Designing a minibinder against a tick trypsin inhibitor homolog

How does a small protein grip a site built largely from loops and helices, where greasy side chains sit among charges, hydroxyls and backbone groups? It has to cover the nonpolar surface while compensating the polar groups it takes away from water. That is the problem posed by our target, a putative bovine pancreatic trypsin inhibitor from Rhipicephalinae ticks.

Here is the target: MWFLALFVTILPFASPAYFDQQTEDARDYQRNCATPLMEEVRFCGELRIWRYFYNKTSNRCERFFWDNCLDDGVHVTRIDCARKCNHDERPEICAQRPAASCKENRRHSKYRPPMGYSYNIRTLACEQYRACWNLGYLLKKNWFPSKTLCLMHCRGFTMNGIITNKGLEV

And here is our first parent sequence, an 86-residue minibinder: MKLDFKLIDRDEEFKHYRYENEKFSIDVYEDKSNIAILAKLLLPTQEAYQELFRALKDMADEIGAPFGAELYFEDGYTKIAVSVML

A model of the two together, with the target as the first chain:
């Protein structure tokens, strides 16, 4: 009597791991992509720092002054927001050409604007780059003072859109 | 409270100032049109962090221009990069 073999082949759709992942993904989206509660905060400071939130009306990650208290729906960079809420968004600073480099010919060059990093969408890498100080770089130019900041702003941006965190692990 | 920055280097277009104590360091880079502030938290305590944030806020308020700030972790330190848009 062979009753056991046929029931095993149906279980792929009933897997607890698959169901749990879908439920967890829905909770993560709600937490990350709902508009922040900007009216009420528990311990708001006076410091204003730019952060990003997903605007469902515009379908874009938009900049706002963060109150240091809101947590849900607040992202450090545009690409971090877009990675979670709209993979079709293109972070402008990662897509633009780097600013023209400055000629270096001075002995005290280590005290001039430090060498930084620029994102290269063709290599998918943050590469060392020296640009002229004409500043606002963190928000206007494809140049970053550190590799960490370059990766934070641009890692996962490709010609085909923004890779999720699962894709970045490959 | 106003911090006592030391001039580190300059030329005709550029100035570099630095402040450091046991809690944090702040580097200020300035040209005619822009100010960039790079801060590093040396003492990883809530008090040192709040003091650094207050200092950066006071600097930004004195400048009186919009700015963007980034908080990140690098080389075992909490760091803040501030870009003032003039």
């Amino acid at each position: 009597m062979w009753f056991l073999a046929l029931f095993v082949t149906i279980l792929p759709f009933a897997s607890p791991a698959y169901f749990d992942q879908q439920t967890e993904d829905a909770r993560d989206y709600q937490r990350n992509c709902a508009t922040p509660l900007m009216e009420e905060v528990r311990f708001c400071g006076e410091l204003r720092i730019w952060r990003y939130f997903y605007n469902k009306t515009s379908n874009r990650c938009e900049r706002f002054f963060w109150d240091n208290c809101l947590d849900d729906g607040v992202h450090v960079t545009r690409i971090d927001c877009a990675r979670k809420c709209n993979h079709d968004e293109r972070p402008e600073i990662c897509a633009q050409r780097p600013a023209a480099s400055c000629k270096e010919n001075r002995r005290h060059s280590k005290y001039r604007p430090p060498m930084g990093y620029s994102y290269n969408i063709r290599t998918l890498a943050c590469e060392q780059y020296r640009a002229c100080w004409n500043l606002g770089y963190l928000l206007k130019k494809n140049w970053f003072p550190s590799k960490t900041l370059c990766l934070m702003h641009c890692r996962g941006f490709t010609m085909n859109g923004i890779i999720t965190n699962k894709g970045l692990e490959v | 409270m106003k911090l006592d920055f030391k001039l580190i280097d300059r030329d005709e277009e550029f100035k570099h100032y630095r402040y450091e104590n046991e809690k944090f360091s702040i580097d200020v880079y300035e040209d005619k049109s822009n100010i960039a502030i790079l801060a590093k938290l040396l003492l990883p305590t809530q008090e040192a962090y709040q003091e650094l944030f207050r200092a950066l806020k006071d600097m930004a308020d004195e400048i009186g221009a919009p700015f963007g700030a980034e908080l990140y972790f690098e080389d075992g330190y909490t760091k803040i990069a501030v870009s003032v848009m003039l």

All structures and binding changes here are computed, not measured. Each variant is compared with the parent sequence, the best design up to that point.

Once Glu74→Asn and Met85→Thr are introduced, the binder is predicted to bind far more weakly. In the parent, Glu74 on strand 5 hydrogen bonds to the target's Ser146 and Thr148, while Met85 on strand 6 rests against target Lys140. The variant cannot be placed reliably. Both new side chains may be too short, but we cannot divide the blame.

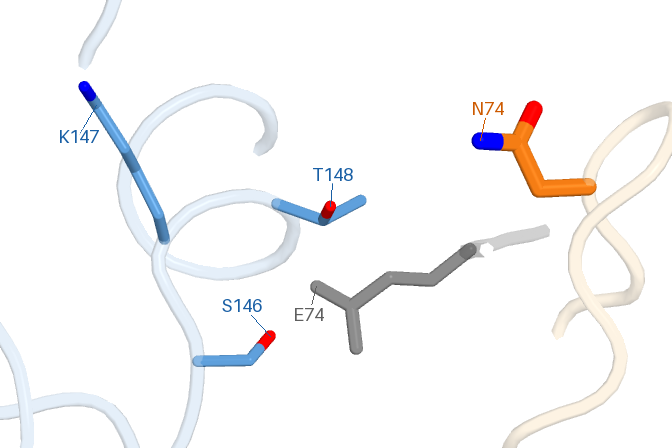
Glu74→Asn laid onto the parent's pose near target Ser146 and Thr148, with the old side chain gray, the new one orange and target residues blue. These views use one predicted model apiece and draw its polar contacts as dashes; the discussion ignores those that don't recur across predictions.

After Lys57→Tyr and Gly68→Val, modelled binding is greatly reduced. The binder's Lys57, on helix 1, lies against target Glu46, and its Gly68, on strand 5, grazes target Trp50. No dependable pose emerges, so lost charge pairing and crowding of the strand are only possibilities.

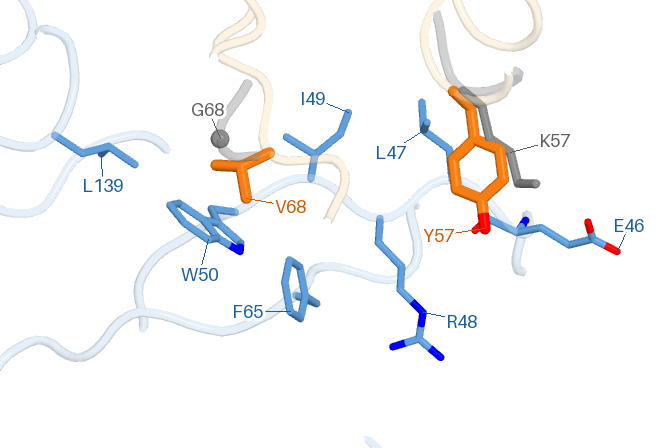
Lys57→Tyr and Gly68→Val laid onto the parent's pose, near target Glu46, Trp50 and Phe65.

Predicted affinity after Tyr72→Phe is reduced. This strand 5 tyrosine sits against the target's helical Thr148, Leu149 and Met152. Only the hydroxyl is removed, which suggests that it matters, although the parent's contacts do not show why and the variant's placement is uncertain.

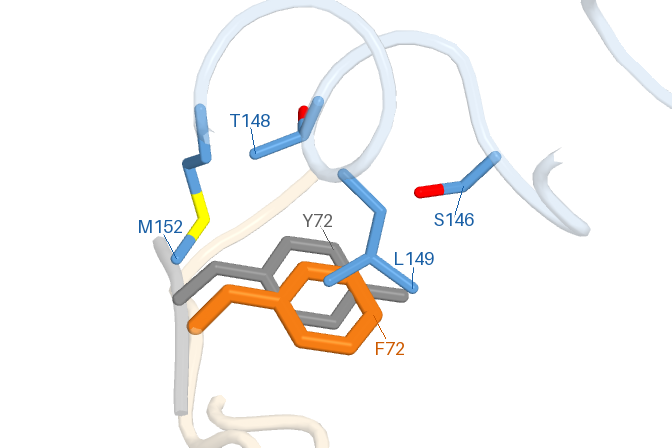
Tyr72→Phe beside target Thr148, Leu149 and Met152.

The variant with Leu38→Tyr and Glu70→Trp is computed to lower affinity sharply. The binder's Leu38, on strand 4, meets target Pro145, while its Glu70, on strand 5, skims target residues including Leu149 and His153. Two large rings may not fit here, but we have no trustworthy pose to check.

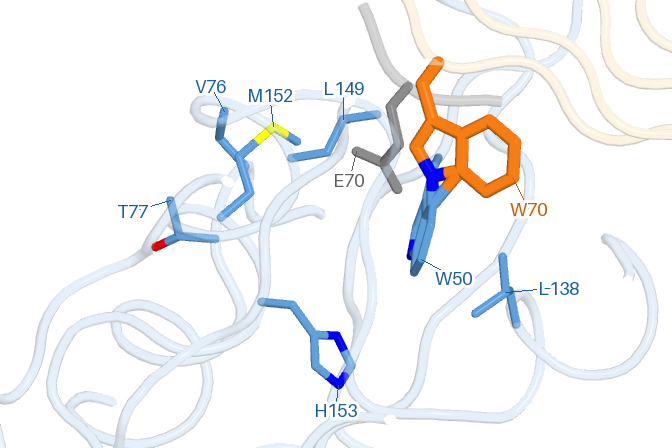
Glu70→Trp among target Trp50, Leu138, Leu149, Met152 and His153.

Once Asp11→Asn and Glu74→Asp go in, we expect a much weaker binder. Asp11, on the binder's strand 1, only brushes target Arg106, and the variant has no convincing placement. Aspartate at 74 keeps the charge but is one carbon shorter. Both shortenings there accompany large losses, so reaching the target's hydroxyls may matter, though neither edit is tested alone.

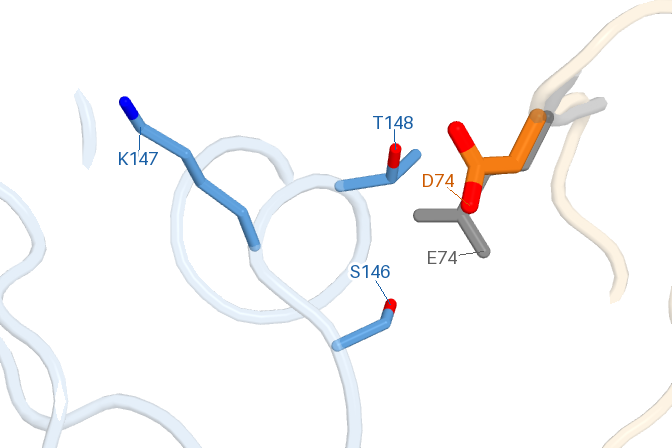
Glu74→Asp laid onto the parent's pose beside target Ser146, Lys147 and Thr148.

After Lys57→Phe, predicted binding is reduced. Again the pose is unresolved. Like tyrosine, phenylalanine offers no positive charge to target Glu46, a plausible cost in both variants.

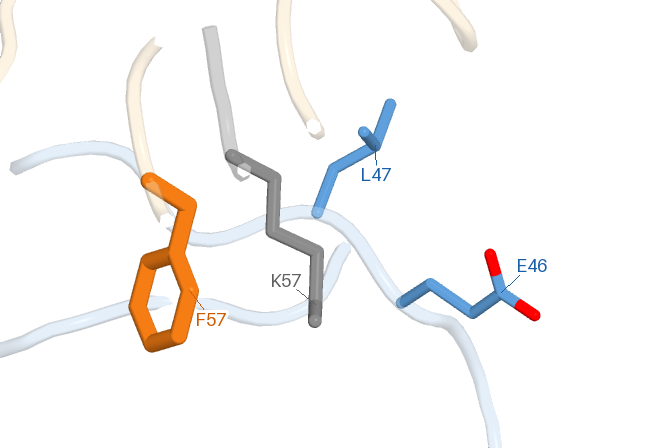
Lys57→Phe near target Glu46 and Leu47.

Computed affinity after Phe67→Tyr is improved. On strand 5, the phenylalanine makes only glancing contacts. Tyrosine settles against the target's Leu47 and Arg48 and hydrogen bonds to the Arg48 backbone, so the added hydroxyl probably helps seat the ring. This variant becomes the parent sequence.

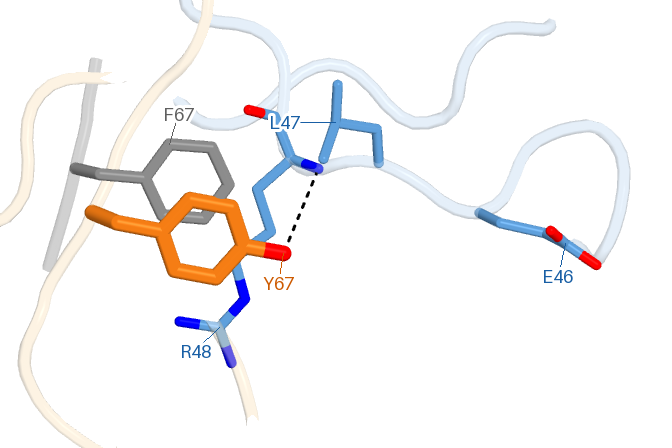
Phe67→Tyr beside target Glu46, Leu47 and Arg48.

The variant carrying Asp9→Arg and Ala36→Lys is predicted to be affinity-lowering. Binder position 9, on strand 1, keeps its contact with target Tyr111, and the lysine on strand 4 merely grazes target Leu135 and Gly136. Elsewhere, binder Glu70 loses its packing against target Leu138. Added positive charge may suit this lysine- and arginine-rich site poorly.

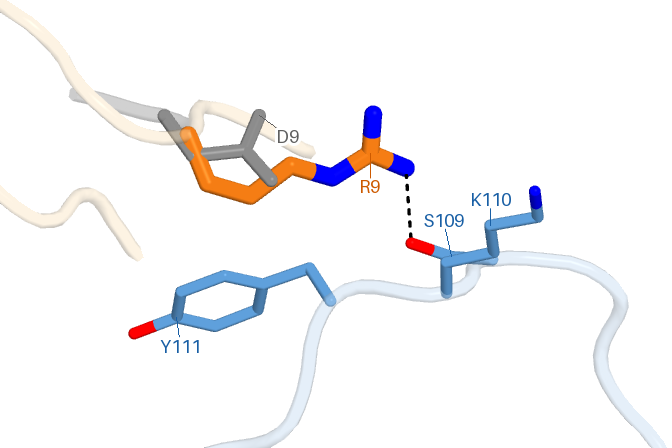
Asp9→Arg near target Ser109, Lys110 and Tyr111.

With Tyr67→Gln and Val82→Trp introduced, the binder is modelled to hold far less tightly. Glutamine removes the ring that lies against target Leu47 and Arg48, while tryptophan adds bulk on strand 6, where valine only skims target Leu138. Either could be responsible, and the modelled complex is too uncertain to tell us more.

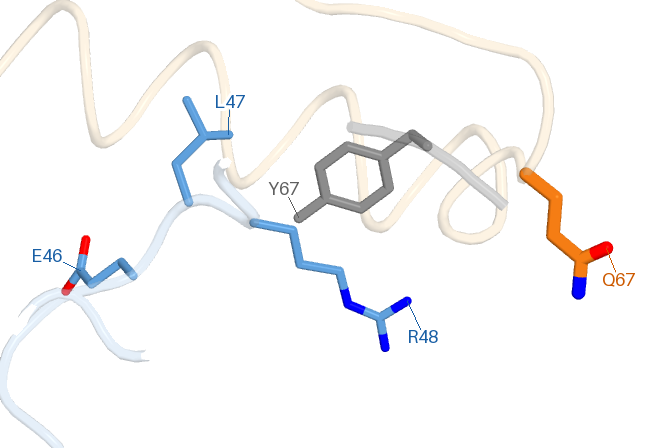
Tyr67→Gln laid onto the parent's pose beside target Glu46, Leu47 and Arg48.

After Phe14→Arg and Ala69→Phe, predicted binding is reduced. On strand 2, the arginine keeps contact with target Tyr111 and Trp133, loses Leu135 and hydrogen bonds to the target's Cys132 backbone. On strand 5, the parent's Ala69 nestles against target Leu47 and Ile49 and pairs its backbone with target Arg48 and Trp50. Phenylalanine retains only the Arg48 bond.

The pose shifts, giving binder Tyr72 and Leu86 new contacts but costing binder Phe53, Lys57 and Tyr67 some packing. The ring at 69 may pry the paired backbones apart, though neither edit is isolated.

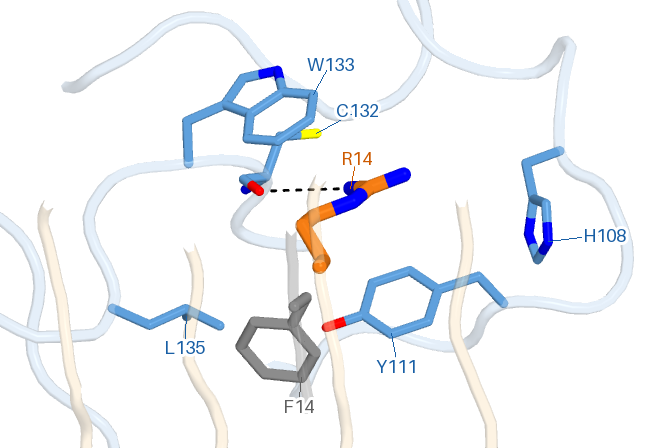
Phe14→Arg among target Tyr111, Cys132, Trp133 and Leu135.

Computed affinity after Asp11→Ser and Phe14→Gly is about unchanged. Glycine gives up the ring's packing against target Tyr111, Trp133 and Leu135, and binder Ala69 and Glu70 also lose contacts. However, the serine now meets target Tyr111 and binder Glu13 picks up target Trp133, which may compensate. We keep the parent.

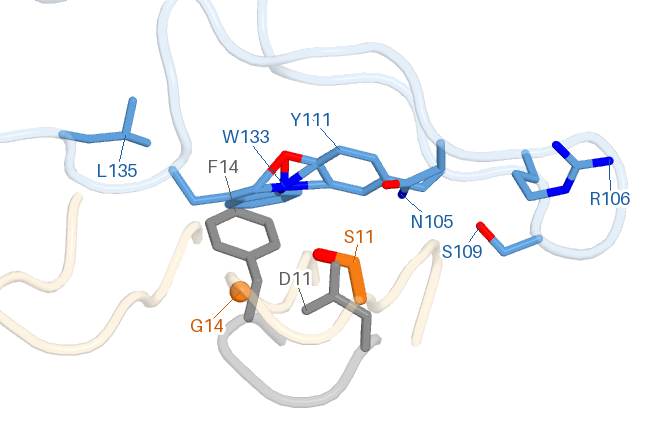
Asp11→Ser and Phe14→Gly near target Ser109, Tyr111, Trp133 and Leu135.

The Asp11→Lys variant is predicted to be strongly affinity-lowering. Both side chains only brush target Ser109, so local contacts do not explain it. Farther away, binder Glu70 and Met85 lose their packing against target Leu138 and Lys140, respectively. Repulsion from the target's basic loop could contribute, since neutral serine is tolerated here, at least alongside Phe14→Gly.

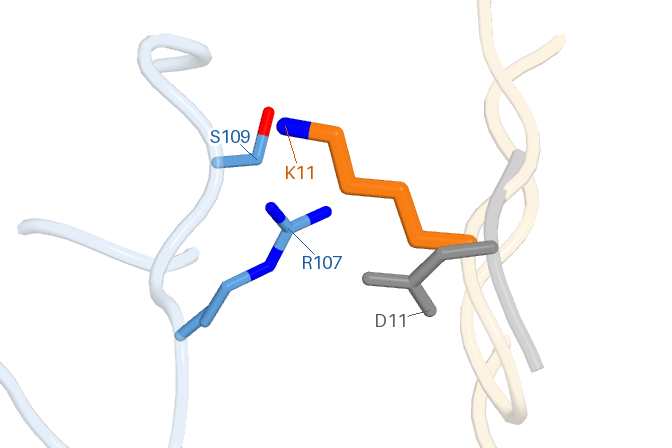
Asp11→Lys near target Arg107 and Ser109, with the parent laid onto the variant's pose.

Once Leu71→Ile is introduced, we expect neither a tighter nor a weaker binder. The strand 5 leucine has no lasting contact with the target, whereas isoleucine reaches target Ile49. Binder Ala69 lets go of that same residue, and binder Glu70 of target Leu138, so this looks like an even trade. The parent stays.

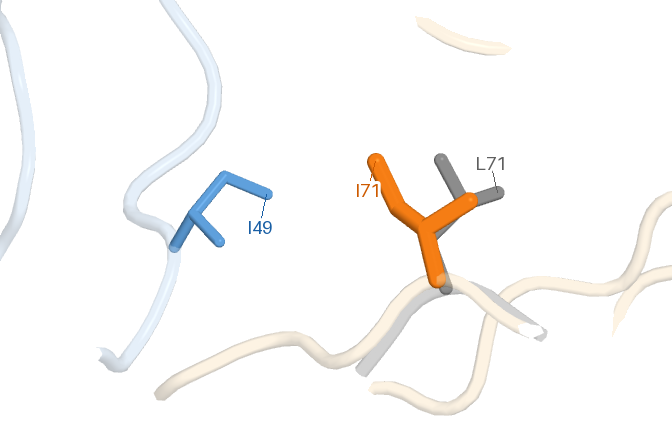
Leu71→Ile beside target Ile49.

After Arg10→Ala and Asn34→Ala, modelled binding is improved. Binder position 10, on strand 1, makes no consistent target contact either way. On strand 4, Ala34 stays against target Leu135 but gives up the asparagine's hydrogen bond to target Lys140. Nearby, binder Asp31 gains packing against target Asn134, and binder Ser33 hydrogen bonds to the backbone of target Leu135 and Gly136, although binder Glu70 again loses target Leu138.

The smaller residue may let this loop approach more closely, and removing a positive charge may also help. Both edits pass into the parent sequence.

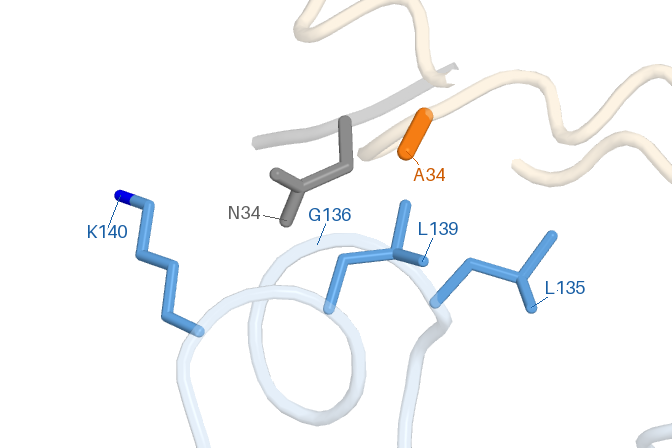
Asn34→Ala near target Leu135, Gly136 and Lys140.

Predicted affinity after Asp9→Glu and Ala36→Leu is improved. In this parent, Asp9 only grazes target Arg112, and the longer glutamate forms a salt bridge with it. Where alanine scarcely reaches target Leu135, leucine fits against target Leu135, Trp143 and Pro145. Binder Glu13 also gains contact with target Lys110. An acid facing a base and a leucine facing a greasy patch plausibly suit these positions better than the arginine and lysine we saw earlier. We cannot separate their contributions, and both edits are kept.

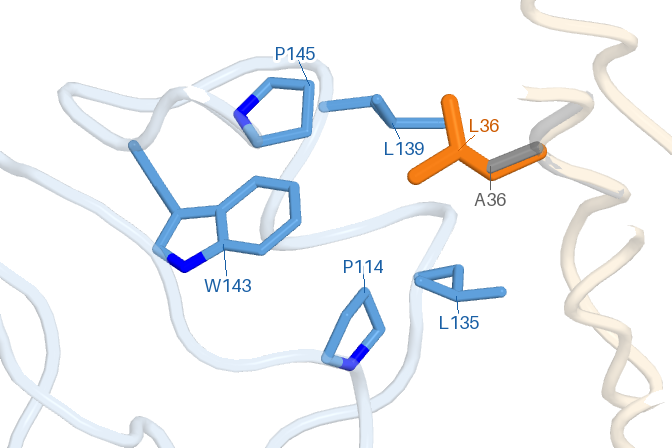
Ala36→Leu among target Leu135, Trp143 and Pro145.

That variant is the best of the series. It carries Asp9→Glu, Arg10→Ala, Asn34→Ala, Ala36→Leu and Phe67→Tyr, and it is predicted to bind far better than our first parent, with a confidently modelled interface.

Here is its sequence: MKLDFKLIEADEEFKHYRYENEKFSIDVYEDKSAILILAKLLLPTQEAYQELFRALKDMADEIGAPYGAELYFEDGYTKIAVSVML

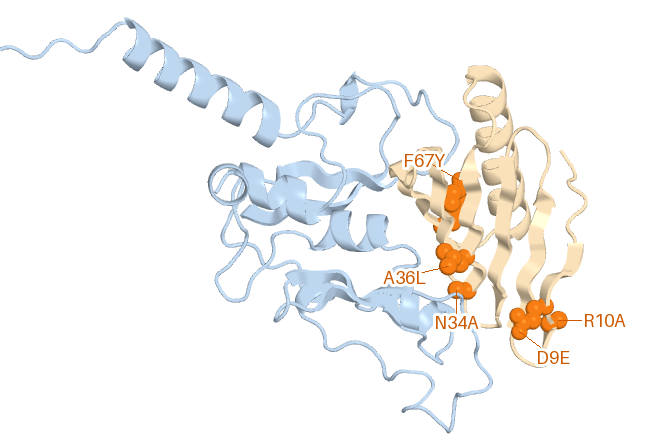
The final complex, with the target pale blue, the binder pale orange and side chains that differ from the start as orange spheres.

So what does this target want? The predictions favor an interface carried largely by the binder's strand 5. There, Tyr67 lies against target Leu47 and Arg48, a small Ala69 pairs with the target's backbone, Tyr72 covers the helix at target Leu149 and Met152, and Glu74 reaches target Ser146 and Thr148. Around that strand, they favor a small residue at binder position 34, leucines at 36 and 38 against target Pro145, lysine at 57 beside target Glu46, and glutamate at 9 facing target Arg112. Binder position 71 accepts leucine or isoleucine.

The predictions disfavor lysine at binder position 11, an aromatic ring at 57 and removal of the hydroxyl at 67 or 72. Less certainly, because those edits come in pairs, they also argue against positive charge at 9 and 36, a shorter side chain at 74, and added bulk at 38, 68, 69, 70 or 82.